Engineer: How does a binder grip a site where exposed hydrophobic side chains are ringed by arginine and lysine? The target is the 3'-phosphoesterase domain of Streptomyces DNA ligase D.

Target sequence: MSSDGAQRFVVQIHDARRMHFDFRLEVDGVLRSWAVPRGPSDNPRDKRLAVPTDDHPLSYRTFEGVIPADEQGGGTVIVWDQGTYRPLGHAPDGSPLPFGESLERGHATFWLDGAKLHGEFALTRFRVGDEEVNPGPEAWLLIKANDRQAVRDRPGTPDPHHARSARSGRTLRQVALAEGRGEDVG

Starting minibinder, 94 residues: SDLYDELNDEQKDVAEERFESVKMLFNILNSAKLTPEEVKLIKDVIIDQIEDLGPKVKRALIQKMKEKYGDKIENASDAAKEVYYDVMEKFKNQ

A model of the two together, with the target as the first chain:
Amino acid sequence: MSSDGAQRFVVQIHDARRMHFDFRLEVDGVLRSWAVPRGPSDNPRDKRLAVPTDDHPLSYRTFEGVIPADEQGGGTVIVWDQGTYRPLGHAPDGSPLPFGESLERGHATFWLDGAKLHGEFALTRFRVGDEEVNPGPEAWLLIKANDRQAVRDRPGTPDPHHARSARSGRTLRQVALAEGRGEDVG
Amino acid sequence: SDLYDELNDEQKDVAEERFESVKMLFNILNSAKLTPEEVKLIKDVIIDQIEDLGPKVKRALIQKMKEKYGDKIENASDAAKEVYYDVMEKFKNQ
């Protein structure tokens, strides 16, 4: 996989107290991160809520394993999808818009080249107020564009309990068992 | 009584997560300056939170939405009112 000019992304499934997907994009030296409770979808009909979460170090992009239950974010993690992305945004003068600036503006389009997800996606922010000092609540939407890569005849997101890692081929259960945790996942 | 109390632990967790998402989106509808296209997009996301739920969880979530918003929605923004009634109409047989 070429790294010249391409930035990386990862989608992790986190079997925490509340099961969710984490969608992370490498931007300006960190993993910008969103919790996507229903997971990213390659079906344009699916409009996915994405809740911004703390930035992560770039090294977290490959983490697969079990976080102890007594730690922040306890639970089992697999790398469901990974790959590169290309920003698609342009400034009014037609020049490419840096991806971090697209996110600051609250609308970013990009092309995913992953093991599972392919093609154009958009992240769009909705925020109460526009005050930089006291920003109100915000939510993002993660939406698949209706392009040739789109899926329309099946659910666009897998059942997370049956999904397999793009790194190891393992399910959440298999990772939990390998790390010495029993099959008591409710 | 409360349909929520009939749910098992996993169903309760899903219901709570989806209801928190719905509340966040209605707060945005009620407070933000939005274009008609943005309102429609947020409505689609709210429907997405509900549409794939199993019947028991779906009914419980709709009940909580009615309890939270039903008597207050007429005082909300035009966007929030429009979306609330559209969502309730879509799921009226739950």

Analyst: It has to cover the nonpolar surface while accommodating the charges, here mainly with helices 1 and 2. All structures and outcomes are computed predictions, unconfirmed by experiment.

Engineer: Binder M24, in helix 1, rests on target V51 and A139. What does M24Y do?

Analyst: Predicted affinity falls, so the starting design stays. The complex cannot be placed reliably, which leaves the new contacts unknown. A rigid ring may fit less well than flexible methionine.

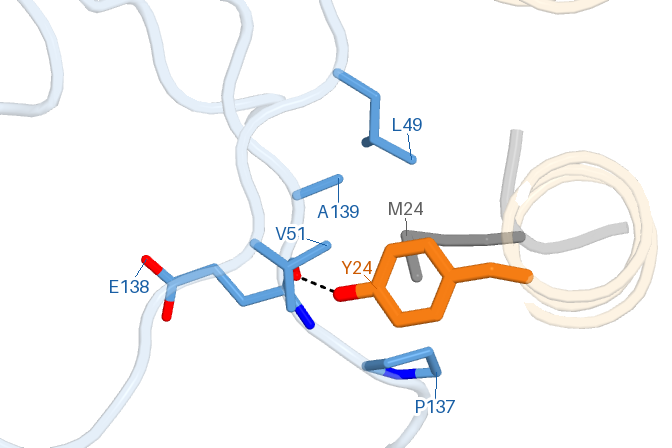
M24Y near target L49, V51 and A139, with the old side chain gray, the new one orange and target residues blue. Only one of the repeated predictions is pictured each time, with dashes for its possible hydrogen bonds; the text follows the consensus of the predictions, so the two can differ.

Engineer: What about V45A in helix 2? The valine touches target K47, L49 and L141.

Analyst: Predicted affinity rises sharply, and this becomes the running best. Alanine keeps target K47 and L141 but gives up L49. It may relieve crowding, and it also favors a helix more than valine does.

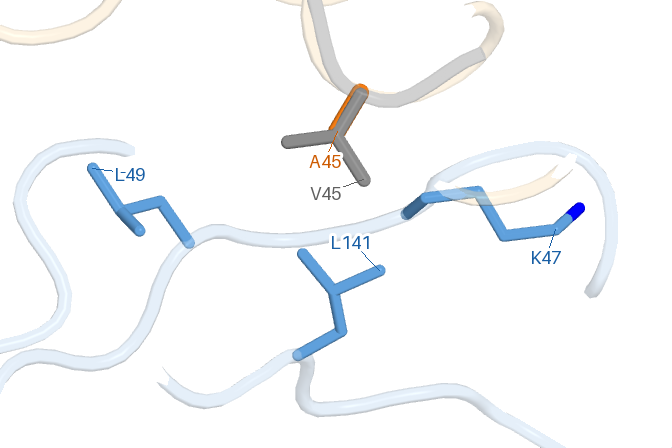
V45A beside target K47, L49 and L141.

Engineer: Building on that, L25A? This helix 1 leucine only grazes target L49.

Analyst: Predicted affinity falls steeply, so leucine stays. Alanine has no stable target contact, and its neighbors rearrange: target L49 trades binder M24 for A45 and Q49, while target V128 trades binder S31 for N27. The leucine may help position the helices.

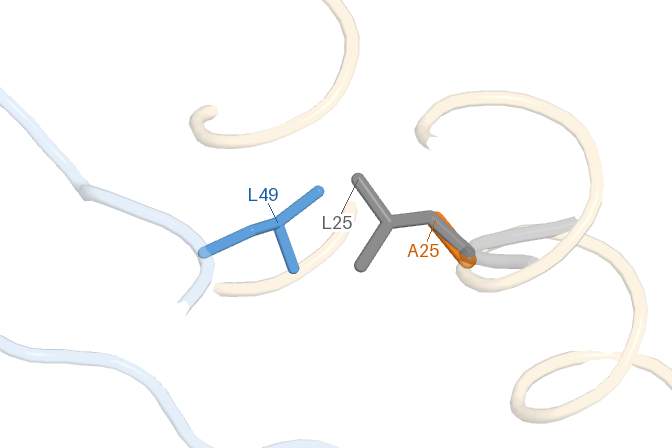
L25A near target L49.

Engineer: And A45V+D86N? Binder A45 meets target K47 and L141, while D86, in helix 4, has no consistent target partner.

Analyst: The pair brings a large fall in predicted affinity and is dropped. Valine touches the same two residues, binder N86 stays out of contact, and binder D44 loses target K47. The earlier single mutation points to valine as a cost, while D86N's share is unknown.

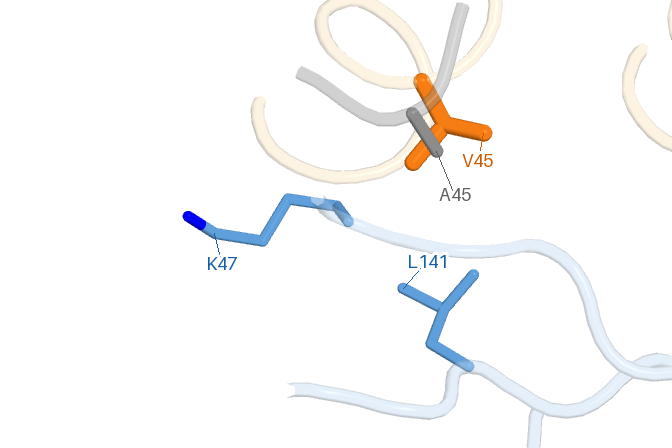
A45V with target K47 and L141.

Engineer: In helix 1, E17 lies against target R18 and P37, and S21 brushes target L49. How does E17N+S21E fare?

Analyst: Predicted affinity falls far below the running best. Binder N17 keeps only target R18, E21 reaches target P37 and L49, and binder E16 loses its salt bridge to target R18. Placing a charge against nonpolar residues could be costly, but the two mutations cannot be separated.

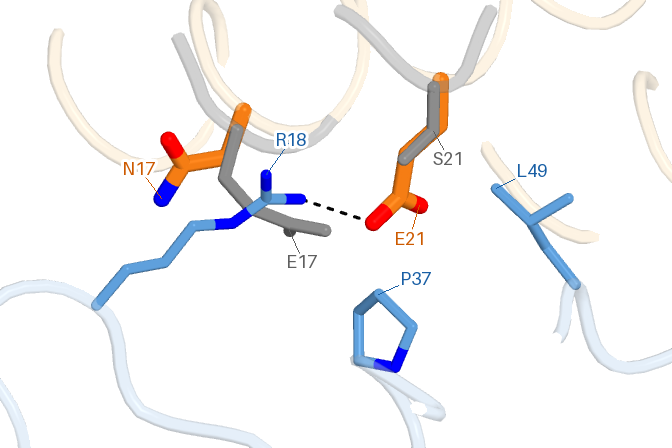
E17N+S21E around target R18, P37 and L49.

Engineer: Binder I28, in helix 1, sits on target F126. What happens with I28L?

Analyst: It lowers predicted affinity, so isoleucine stays. Leucine still touches target F126, and the contacts don't explain the difference.

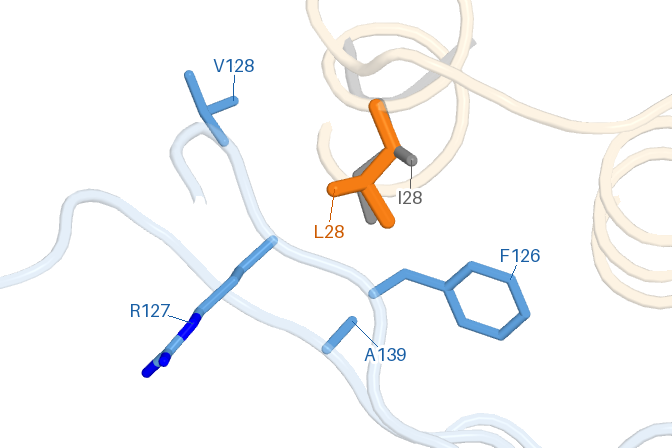
I28L among target F126, R127, V128 and A139.

Engineer: What of E17A alone, replacing the glutamate against target R18 and P37?

Analyst: A large fall in predicted affinity follows. Alanine loses target P37 and hardly reaches R18, suggesting that this position needs enough side chain to cover that surface.

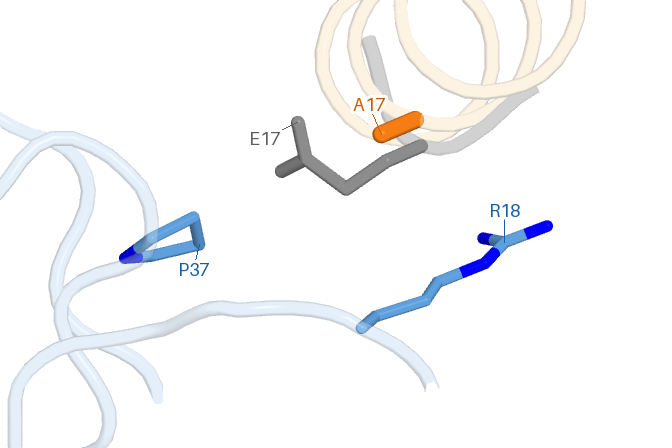
E17A near target R18 and P37.

Engineer: Take M24I+Q49Y. Binder M24 now contacts target L49, V51 and A139, and Q49, in helix 2, skims target R38 and L49.

Analyst: Predicted affinity falls sharply, and neither is kept. Tyrosine lies against target R38 and hydrogen-bonds to the target L49 backbone, but isoleucine retains only target L49. Losing methionine's reach is a plausible cause, though neither mutation is isolated.

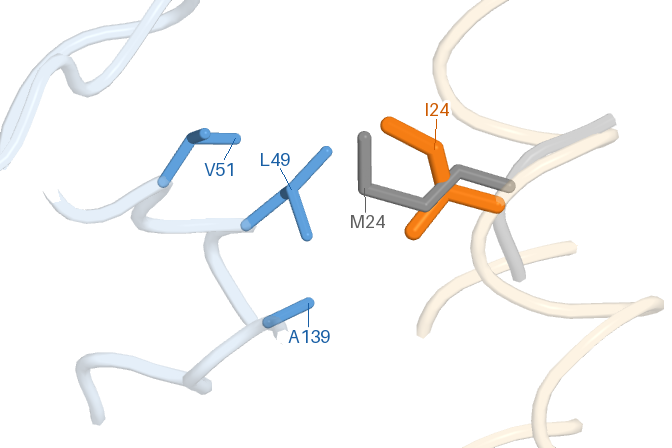
M24I with target L49, V51 and A139.

Engineer: Binder D48, in helix 2, forms salt bridges with target R38 and R48, close to the like charge of target D46. What does D48W do?

Analyst: This design's predicted affinity falls a long way. The binder shifts, putting tryptophan against target L97 and R105. Binder M24 loses target V51 and A139, and binder I28 loses target F126. The salt bridges probably help set the orientation, although the added bulk could also displace it.

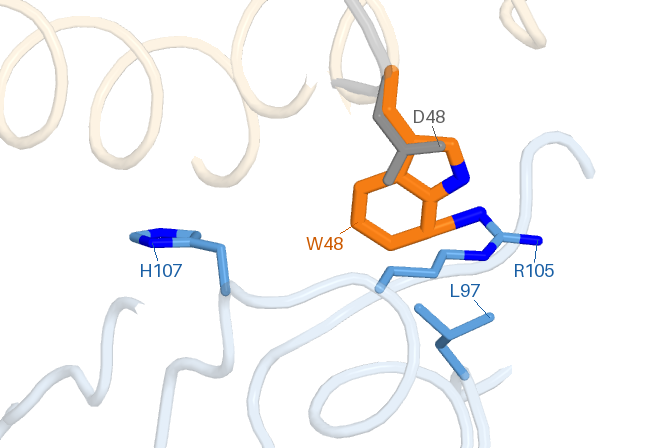
D48W near target L97, R105 and H107, with the old binder laid onto the new pose.

Engineer: And D52Y? That loop aspartate leans on target R38 and forms a salt bridge with it.

Analyst: Predicted affinity falls heavily, so aspartate stays. Tyrosine scarcely contacts the arginine, and its neutral ring apparently cannot replace the charge pair.

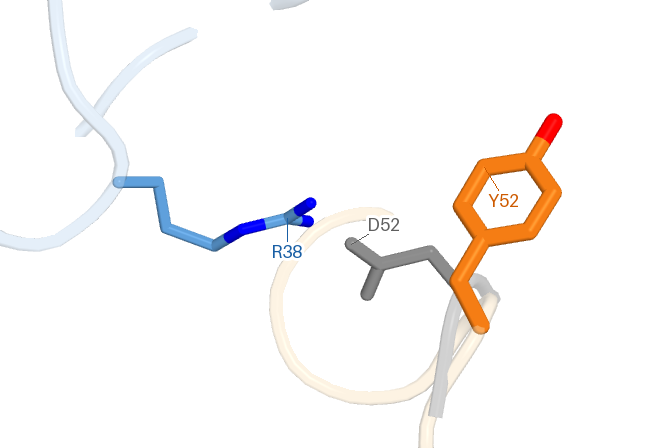
D52Y beside target R38.

Engineer: How about D13N+I28R? In helix 1, D13 lightly touches target R17, and I28 rests on target F126.

Analyst: The result is a steep fall in predicted affinity. Binder N13 grazes target R18. The new arginine spreads over target F126, V128, E138 and A139 and hydrogen-bonds to the P137 backbone. Partly burying its charge may outweigh those contacts, and both mutations make the binder less negative against a basic site.

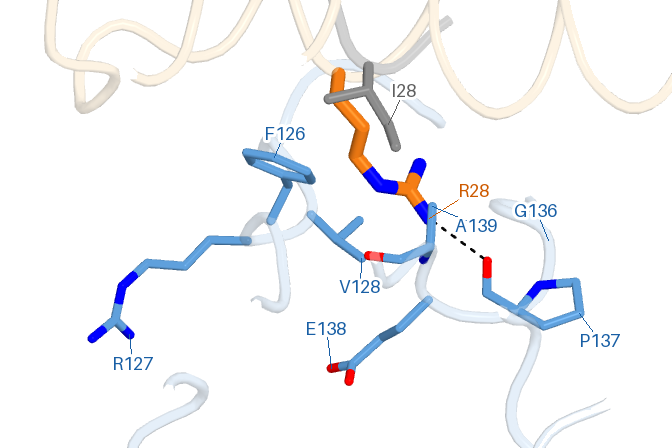
I28R among target F126, V128, P137, E138 and A139.

Engineer: The running best still carries only V45A. What does S31G do, where the helix 1 serine contacts target V128?

Analyst: Predicted affinity rises, and the mutation is carried forward. Glycine only brushes target V128 and G129. Removing the side chain may let this part of the helix settle more comfortably against the target.

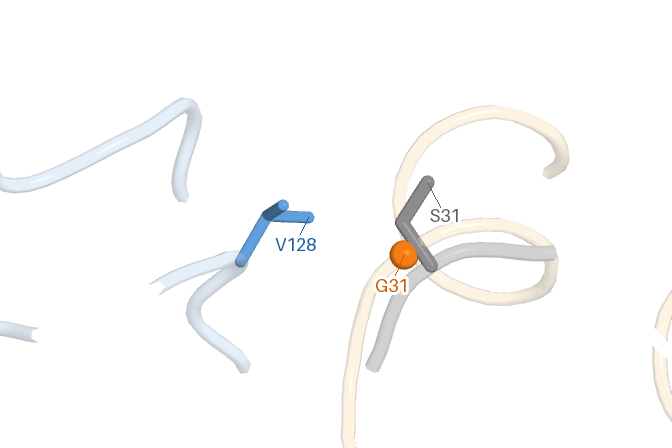
S31G next to target V128.

Engineer: Binder I42, in helix 2, touches target F126. What about I42F?

Analyst: Predicted affinity is essentially unchanged, so the running best stands. Phenylalanine keeps target F126 and adds L141, which binder A45 loses, while binder E16 gains a salt bridge to target R17. The gains and the loss may cancel.

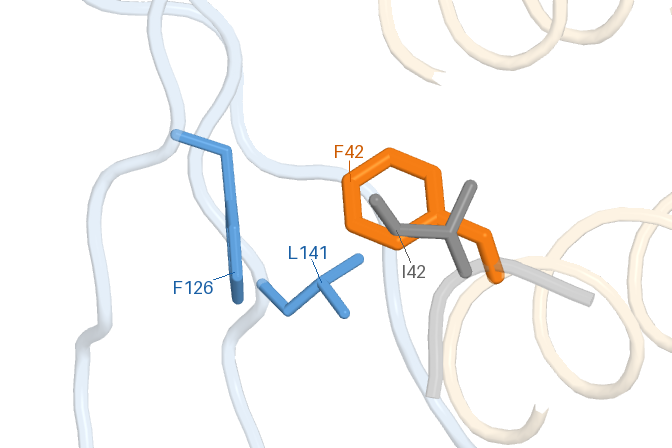
I42F with target F126 and L141.

Engineer: And D44E, where the helix 2 aspartate lies against target K47?

Analyst: Predicted affinity holds about level, and aspartate stays. Glutamate keeps the contact and adds a salt bridge to that lysine, perhaps too exposed to water to contribute much.

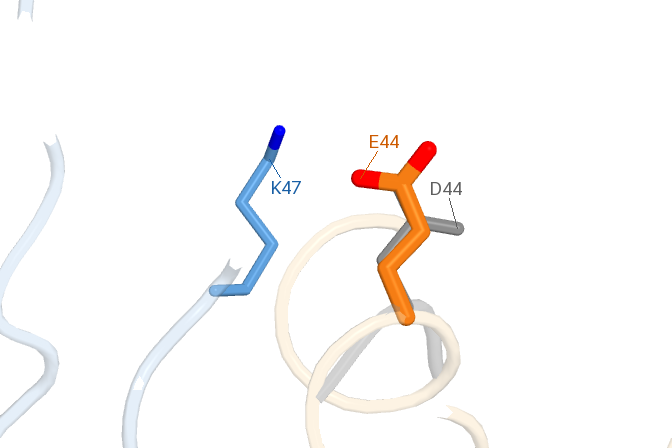
D44E beside target K47.

Engineer: Binder G31 makes only glancing contact with target V128 and G129. What does G31I do?

Analyst: It lowers predicted affinity greatly, so glycine stays. Isoleucine rests on target V128, but binder I28 loses target E138 and binder L34 loses target F126. The branched side chain may prop the surfaces apart.

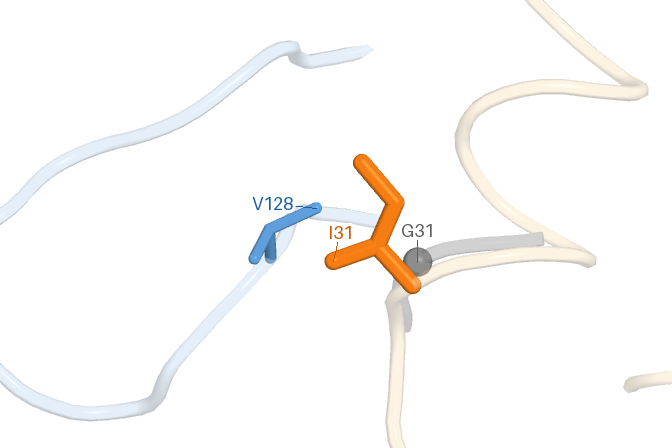
G31I next to target V128.

Engineer: What about E17F+I42L? In the running best, E17 touches target P37 and I42 touches target F126.

Analyst: Predicted affinity rises, making this the running best. Phenylalanine covers target R18, H20 and P37, while leucine keeps target F126. Binder D13 and E16 engage target R17, and binder E51 gains a salt bridge to target R38, though binder M24 loses target L49. The ring's broad face plausibly suits that patch, but neither mutation can be credited alone.

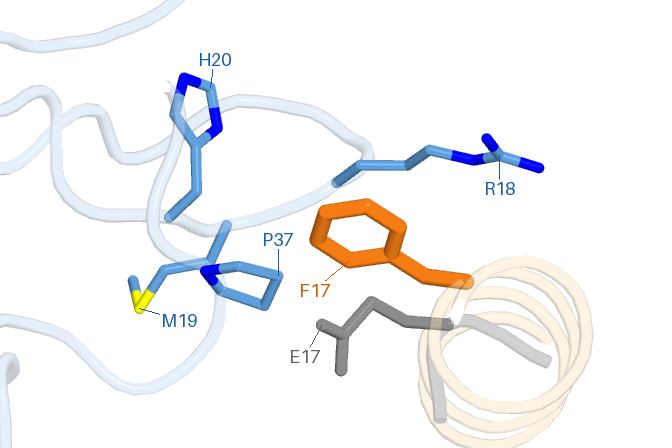
E17F among target R18, M19, H20 and P37.

Engineer: Which design is best overall?

Analyst: That one, E17F+S31G+I42L+V45A, with a confidently modelled interface and predicted affinity far above the start.

Its sequence: SDLYDELNDEQKDVAEFRFESVKMLFNILNGAKLTPEEVKLLKDAIIDQIEDLGPKVKRALIQKMKEKYGDKIENASDAAKEVYYDVMEKFKNQ

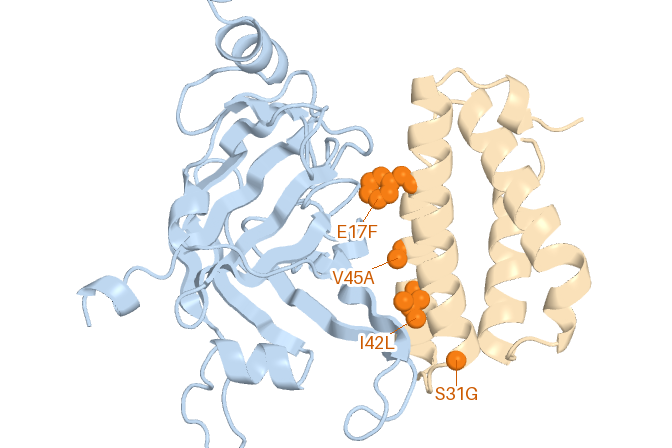
The whole final complex, with the target pale blue, the binder pale orange and side chains that differ from the start as orange spheres.

Engineer: So what does this target want from a binder?

Analyst: The predictions favor acids facing its arginines, above all binder D48 against target R38 and R48, and binder D52 against target R38. Binder D13, E16 and E51 supply further modelled salt bridges.

For the nonpolar surface, they favor binder M24 reaching target V51 and A139, L25 beside target L49, and I28 on target F126. Binder position 42 appears to accept several hydrophobic side chains. Position 17 seems to need reach toward target P37, with phenylalanine favored in combination with binder L42.

Two binder positions do best when small: alanine at 45 and glycine at 31. The predictions argue against branched side chains there, aromatics replacing the acids at 48 and 52, tyrosine at 24, and trimming 17 or 25 to alanine.